A binder for this site on the EthD domain-containing protein from Colletotrichum has to cover a chemically mixed surface. Aromatic rings, methionine and small alanines lie among amides, hydroxyls and charged groups, so burying the nonpolar parts also means accommodating their polar neighbours.

Target sequence: MSYRMLIFLHRKEGLSHAEFKDHYENVHVPLTKELTGSLFPMLHSRRYIARSPDDGKPMVLAGAKGEDEADAVVEVAFKDEAAAQAFFAATNSGEAMERLKKDNEQFLNWEKLRILKISEVCETRGDS

Starting minibinder, 94 residues: MTEAEREFARAVKPHVSEDEFNFFLFNLRQFGLSSREIRRIARGVRMVKRDAEDARREIEEVLREHFAGNGVPEEEAEPFAQRFARMLVEAARR

Predicted structure:
Amino acid sequence: MSYRMLIFLHRKEGLSHAEFKDHYENVHVPLTKELTGSLFPMLHSRRYIARSPDDGKPMVLAGAKGEDEADAVVEVAFKDEAAAQAFFAATNSGEAMERLKKDNEQFLNWEKLRILKISEVCETRGDS
Amino acid sequence: MTEAEREFARAVKPHVSEDEFNFFLFNLRQFGLSSREIRRIARGVRMVKRDAEDARREIEEVLREHFAGNGVPEEEAEPFAQRFARMLVEAARR
């Protein structure tokens, strides 16, 4: 069975949403891929929360506002548990950890990071 | 925190900053270590003052066994197990 998680990211104080996205897309993800090679997840899907052009605030379509709204919600998937743990082992120690930690500090608010494991993905697609 | 995680915290927190503790705890959770495995690591940390080499070997063995049981290739698992155990022992020696 695949191993999947959702990661809720908040941008570093002082960055615009565009600067956050630019760094994640053009610096952090390529760095992670370089450091991990074939261990890189089979899916790394970045969902950037839409921002109002008028005030730059997140576009909350329903529910309470003002809670810590993520700037991006990322889904990561691995073939199985072993693949995920190999990736974690490669990125959570040594030089890879140090480089990723320093890069995280350039664009992320660490204190607000949340990671949730997904147990199942169930989908229904519309036809025509 | 679970009871096993609280046991780990009691062994480690006196020696490290909050950020360092959070790093260690994050790794225990991310790898999905069982309560038994976490308690063995905590016992290893408590052994450091008496025999740091035995403590390091015990912590490494817990991690090594965990990774093997989950099918993690040795080439990824071994370097992490060695470094993580070393980090914990060095922290506890302070």

All structures were computed, and every outcome came from a prediction of the interface rather than a measurement. The binder met the target through helices 2, 4 and 5 and the loop joining the latter two. Each round mutated the baseline, the best binder so far, and mutations were carried forward only where stated.

Round 1 changed glutamate 76 to histidine, and the variant scored about level with the baseline. Both side chains, on helix 5, rested against target Leu39 and Ala86, suggesting that this contact did not need a negative charge. Binder Gln30 lost its hydrogen bond to target Asn92 at no evident cost.

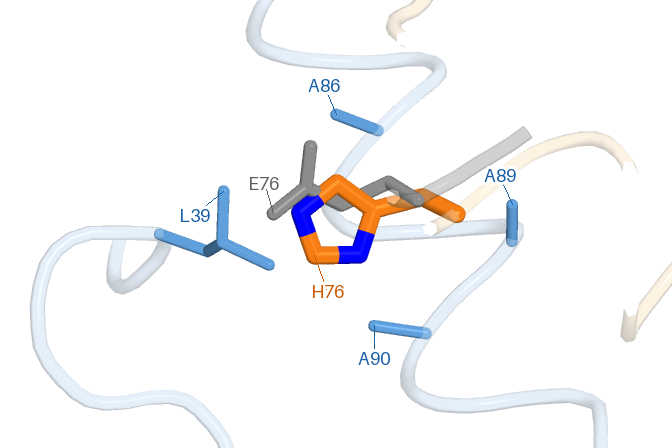
Glutamate 76 to histidine, with the old side chain gray, the new one orange, and target Leu39, Ala86, Ala89 and Ala90 blue. In every panel, a dashed line is a polar contact in that particular model; a bond that most other predictions lack is treated as absent in the text.

In round 2, phenylalanine 31 to tryptophan weakened the modelled interaction. Phe31, on binder helix 2, had lain against target Gln85, Phe88 and Ala89, with a backbone hydrogen bond to Gln85. The variant could not be placed reliably, so crowding by the larger indole was only a possible explanation.

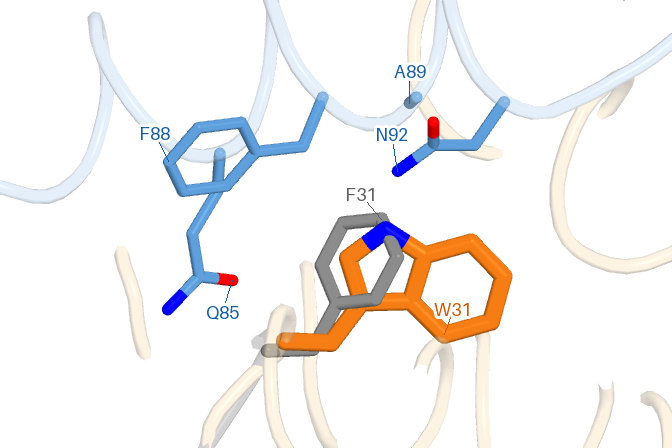
Phenylalanine 31 to tryptophan, overlaid on the earlier pose beside target Gln85, Phe88, Ala89 and Asn92.

Phenylalanine 80 to valine, in round 3, scored below the baseline. The ring had reached from helix 5 across target Ala89, Asn92 and Ser93. No dependable pose emerged, but valine was probably too short to cover that patch.

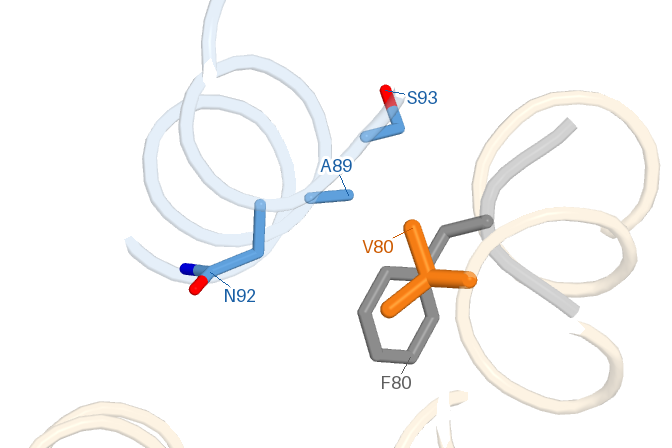
Phenylalanine 80 to valine, with target Ala89, Asn92 and Ser93.

Round 4 took glycine 71 to tyrosine, which was predicted to destabilize the complex. This loop glycine had only grazed target Ala82, and the variant's placement was uncertain. Glycine allows backbone angles that other residues resist, which the loop may have needed.

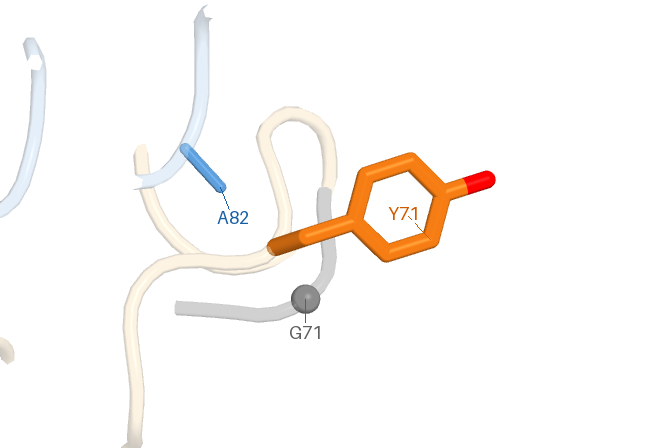
Glycine 71 to tyrosine, next to target Ala82.

With phenylalanine 80 to asparagine in round 5, the modelled interaction got weaker. There was no trustworthy pose to inspect, though a small polar amide seemed a poor substitute for a broad nonpolar face over target Ala89.

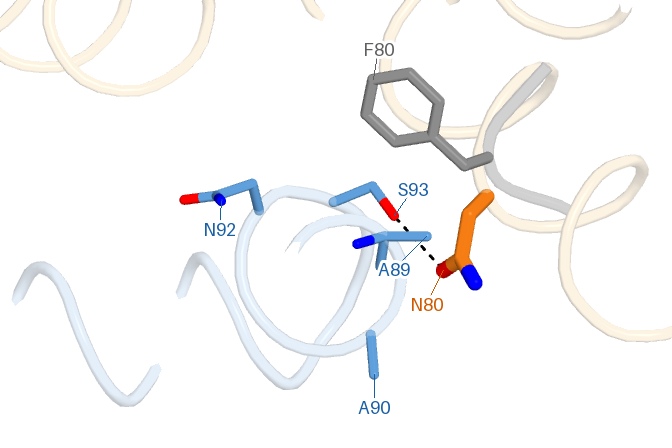
Phenylalanine 80 to asparagine, with target Ala89, Ala90, Asn92 and Ser93.

Round 6 paired phenylalanine 31 to histidine with phenylalanine 67 to glycine and scored below the baseline. Binder Phe31 had sat against target Gln85, Phe88 and Ala89, whereas Phe67 on helix 4 only brushed Gln85. The variant's position was unresolved, and either a more polar ring or a loosened helix could have been responsible.

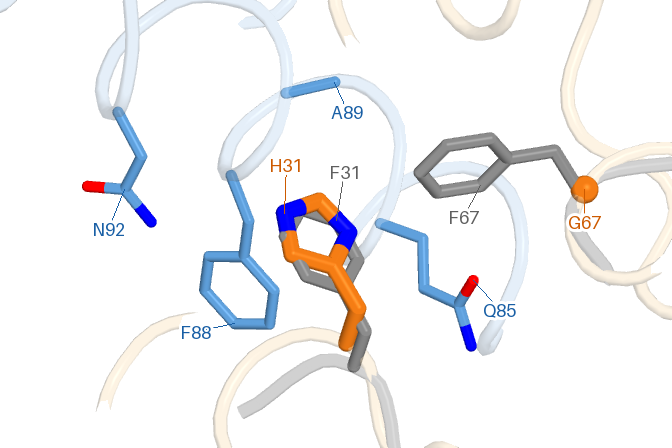
Phenylalanine 31 to histidine and phenylalanine 67 to glycine, overlaid on the earlier pose with target Gln85, Phe88, Ala89 and Asn92.

In round 7, glutamine 30 to isoleucine made the modelled interaction much stronger and became the baseline. This helix 2 position gave up its hydrogen bond to target Asn92 but stayed against target Phe88, which binder Phe26 now also reached. A branched hydrocarbon apparently suited that aromatic surface better than an amide, which is costly to strip of water.

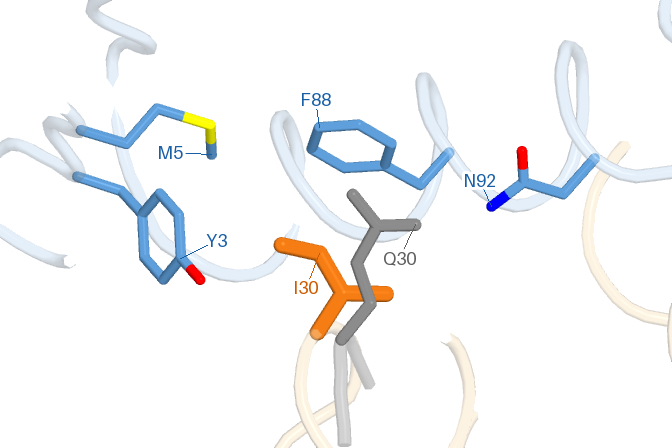
Glutamine 30 to isoleucine, among target Tyr3, Met5, Phe88 and Asn92.

Phenylalanine 80 to tyrosine scored far below the baseline in round 8. The ring still covered target Ala89, Asn92 and Ser93, but binder Phe26 left target Phe88, and hydrogen bonds from binder Asn27 and His66 to target Asn92 and Gln85, respectively, disappeared. Making room for the hydroxyl may have shifted the wider interface.

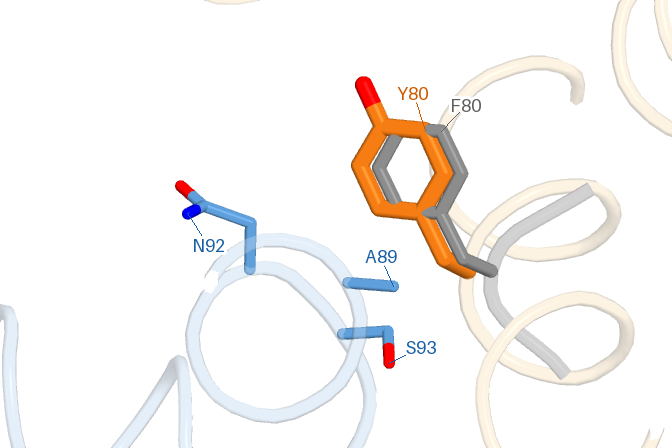
Phenylalanine 80 to tyrosine, with target Ala89, Asn92 and Ser93.

Round 9, phenylalanine 23 to leucine, was predicted to destabilize the complex. The helix 2 ring had touched target Met97, while leucine found no lasting partner, perhaps for lack of reach. Binder Arg83 picked up Met97, but binder Phe26 lost target Phe88 and binder Asn27 lost its hydrogen bond to target Asn92.

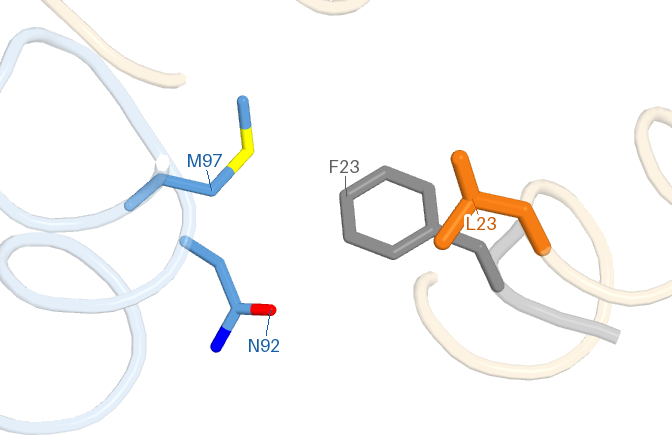
Phenylalanine 23 to leucine, near target Asn92 and Met97.

Round 10 changed arginine 83 to aspartate, which scored far above the baseline and was kept. From helix 5, aspartate preserved the contact with target Ser93 and added a hydrogen bond to the backbone of target Gly94. A short carboxylate plausibly suited this loop because it can accept a bond from a backbone NH. Binder Phe23 also gained target Asn92 and binder Met87 reached target Met97, although binder His66 lost its bond to target Gln85.

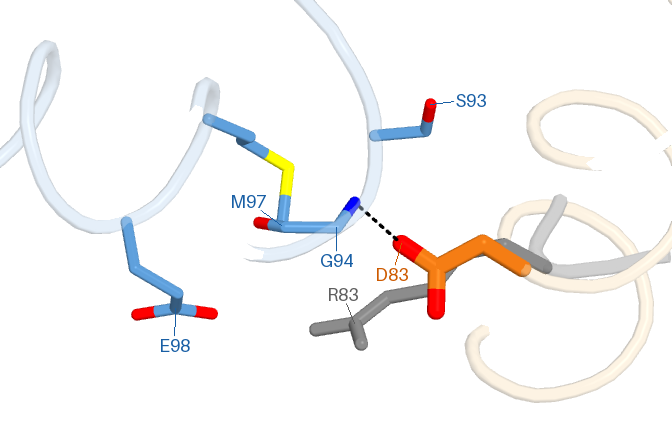
Arginine 83 to aspartate, with target Ser93, Gly94, Met97 and Glu98.

Glutamate 76 to tyrosine, in round 11, left the modelled interaction essentially unchanged. Tyrosine leaned on target Leu39 and Ala86 as glutamate and histidine had, again pointing to a tolerant position.

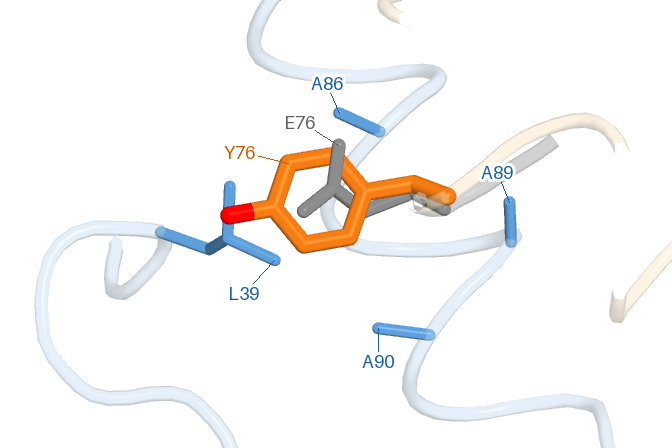
Glutamate 76 to tyrosine, beside target Leu39, Ala86, Ala89 and Ala90.

Round 12 combined phenylalanine 23 to histidine with valine 72 to leucine, and the modelled interaction became much weaker. Binder His23 lost target Met97 and only skimmed Asn92. In the binder loop, Leu72 kept target Ala86 but lost Gln85, while binder Glu76 came away from target Leu39 and Ala86. The cost could not be assigned to either mutation alone.

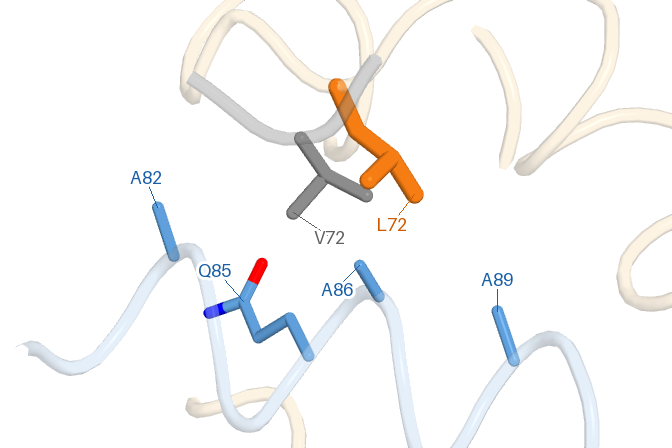
Valine 72 to leucine, with target Ala82, Gln85, Ala86 and Ala89.

In round 13, isoleucine 30 to histidine was predicted to destabilize the complex greatly. The side chain traded target Phe88 for Ile115, and binder Asn27 no longer hydrogen-bonded to target Asn92. Like glutamine, the polar imidazole seemed poorly matched to this nonpolar patch.

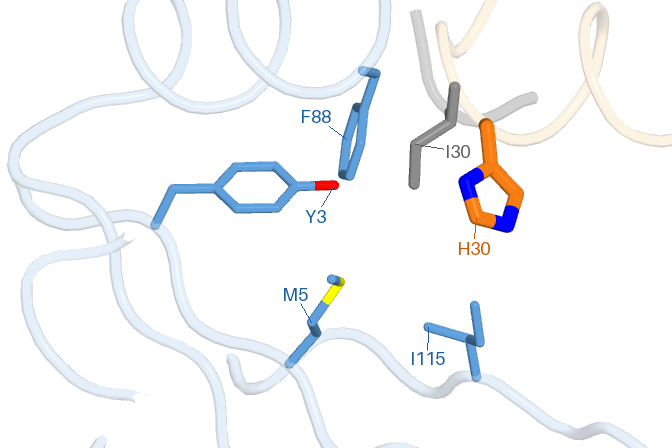
Isoleucine 30 to histidine, among target Tyr3, Met5, Phe88 and Ile115.

Isoleucine 30 to tyrosine followed in round 14 and scored far below the baseline. Contact with target Phe88 survived, but binder Phe23 and Asn27 both lost hold of target Asn92, hydrogen bond included. The long ring probably displaced its neighbours, implying that size mattered here as well as polarity.

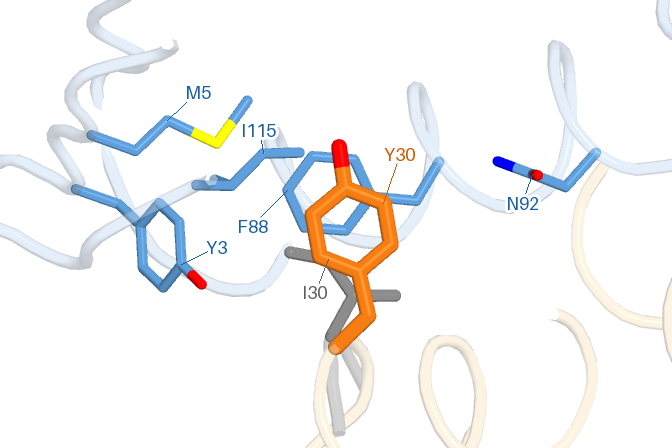
Isoleucine 30 to tyrosine, with target Tyr3, Met5, Phe88, Asn92 and Ile115.

Round 15 took phenylalanine 80 to threonine and sharply weakened the modelled interaction. Threonine hydrogen-bonded to target Ser93 and the Ala89 backbone but no longer touched Asn92. Binder Ile30 gained target Tyr3, while binder Phe31 lost its packing against target Gln85 and Ala89. The new hydrogen bonds apparently could not repay the loss of the ring.

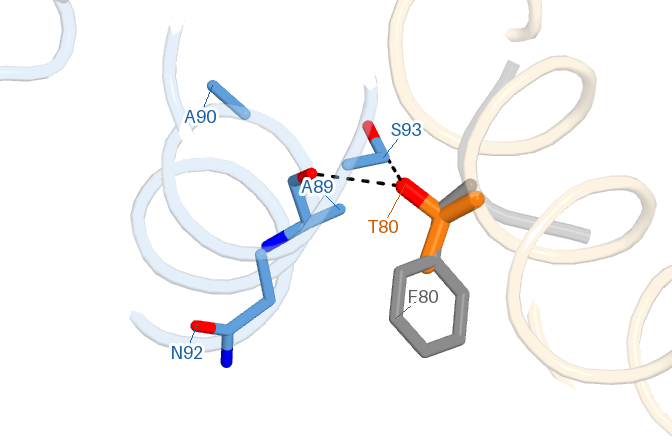
Phenylalanine 80 to threonine, with target Ala89, Ala90, Asn92 and Ser93.

Glycine 32 to glutamate, in round 16, was predicted to stabilize the complex and joined the baseline. The glycine, in the loop after helix 2, had made no persistent contact. Glutamate lay along target Lys117, formed a salt bridge with it and hydrogen-bonded to target Tyr3, and binder His66 regained its bond to target Gln85. These gains seemed to outweigh the nearby negative charge of target Glu81.

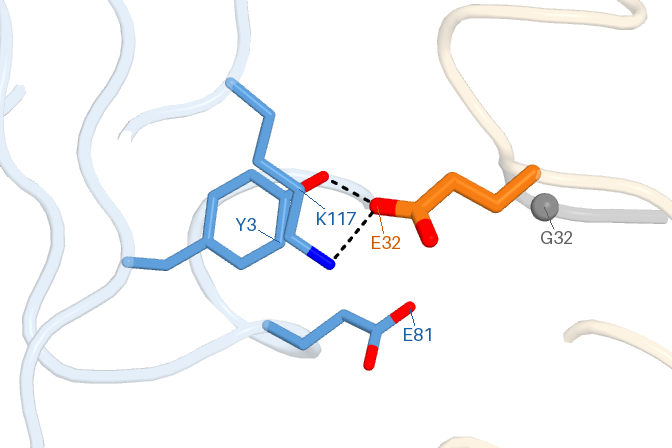
Glycine 32 to glutamate, near target Tyr3, Glu81 and Lys117.

Round 17 brought together phenylalanine 31 to serine and phenylalanine 80 to tryptophan, scoring far below the baseline. Serine retained the backbone hydrogen bond to target Gln85 but none of the ring's packing on Gln85, Phe88 and Ala89. Tryptophan kept the partners of the ring it replaced. Binder Phe67 settled against target Gln85, but binder Asn27 and His66 lost their hydrogen bonds to the target. Either lost coverage or added bulk could have contributed.

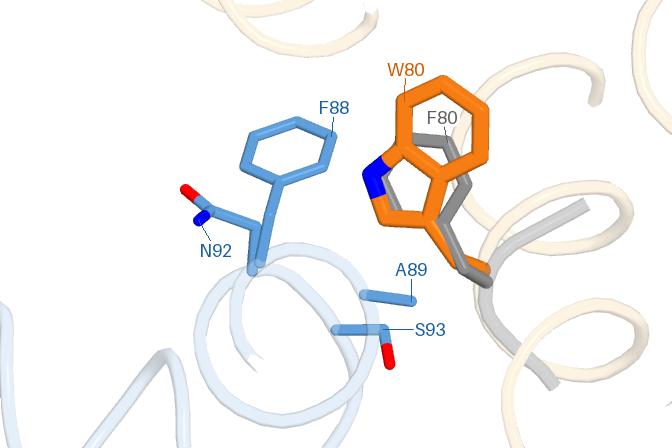
Phenylalanine 80 to tryptophan, with target Phe88, Ala89, Asn92 and Ser93.

With asparagine 27 to tyrosine and valine 72 to leucine in round 18, the modelled interaction got much weaker. Tyrosine preserved both packing and a hydrogen bond with target Asn92, and binder Phe26 gained target Trp110. As in round 12, binder Leu72 lost target Gln85 and binder Glu76 left target Leu39 and Ala86. The repetition cast suspicion on leucine, though it was never tested alone.

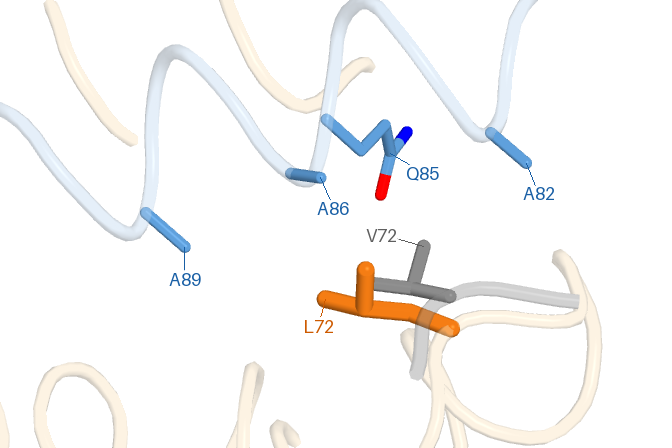
Valine 72 to leucine, beside target Ala82, Gln85, Ala86 and Ala89.

Round 19 combined phenylalanine 23 to tryptophan with asparagine 70 to valine, and the pair scored above the baseline and was kept. Binder Phe23 had by then been touching target Met97 and Lys101, and the larger indole added Asn92 and Trp110. On helix 4, valine kept target Gln85 and added Glu81 and Ala82. Binder Phe26 gained target Trp110 and binder Val72 gained target Ala82, while binder Asn27 kept only its hydrogen bond to target Asn92. Broader nonpolar coverage probably helped, but the two contributions could not be separated.

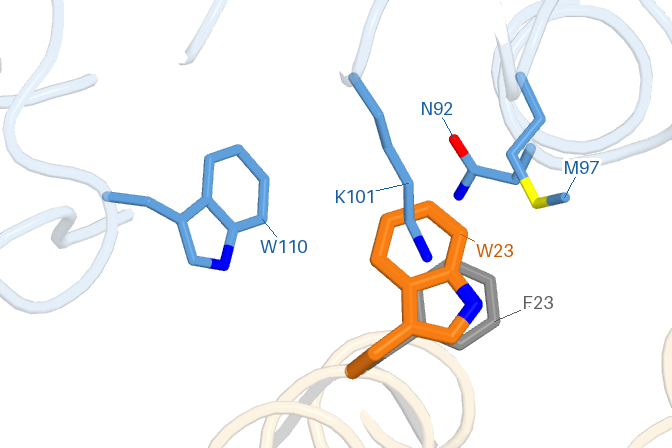
Phenylalanine 23 to tryptophan, with target Asn92, Met97, Lys101 and Trp110.

That variant was the best overall, carrying Trp23, Ile30, Glu32, Val70 and Asp83. It scored far above the start, and its interface was predicted with confidence.

Final sequence: MTEAEREFARAVKPHVSEDEFNWFLFNLRIFELSSREIRRIARGVRMVKRDAEDARREIEEVLREHFAGVGVPEEEAEPFAQDFARMLVEAARR

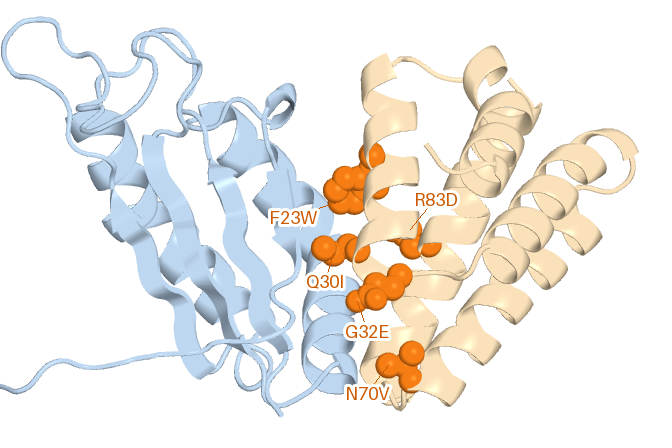
The whole final complex, with the target pale blue, the binder pale orange and side chains that differ from the start as orange spheres.

Taken together, the predictions favored a closely fitted nonpolar centre. That meant a compact, branched hydrocarbon at binder position 30 against target Phe88 and Ile115, and phenylalanines at binder positions 31 and 80 along the target stretch from Gln85 to Ser93. A large aromatic at binder position 23 over target Met97 and Trp110 was favored in combination with valine at 70.

Around that centre, the predictions preferred acids with specific partners: binder Asp83 at the backbone of target Gly94, and binder Glu32 at target Lys117 and Tyr3. Hydrogen bonds from binder Asn27 and His66 to target Asn92 and Gln85 remained in the best design, while binder position 76 accepted varied chemistry. The changes to avoid in the binder were polar or bulky residues at 30, any tested replacement of Phe31 or Phe80, leucine at 23, tyrosine in place of Gly71 and, less certainly, leucine in place of Val72.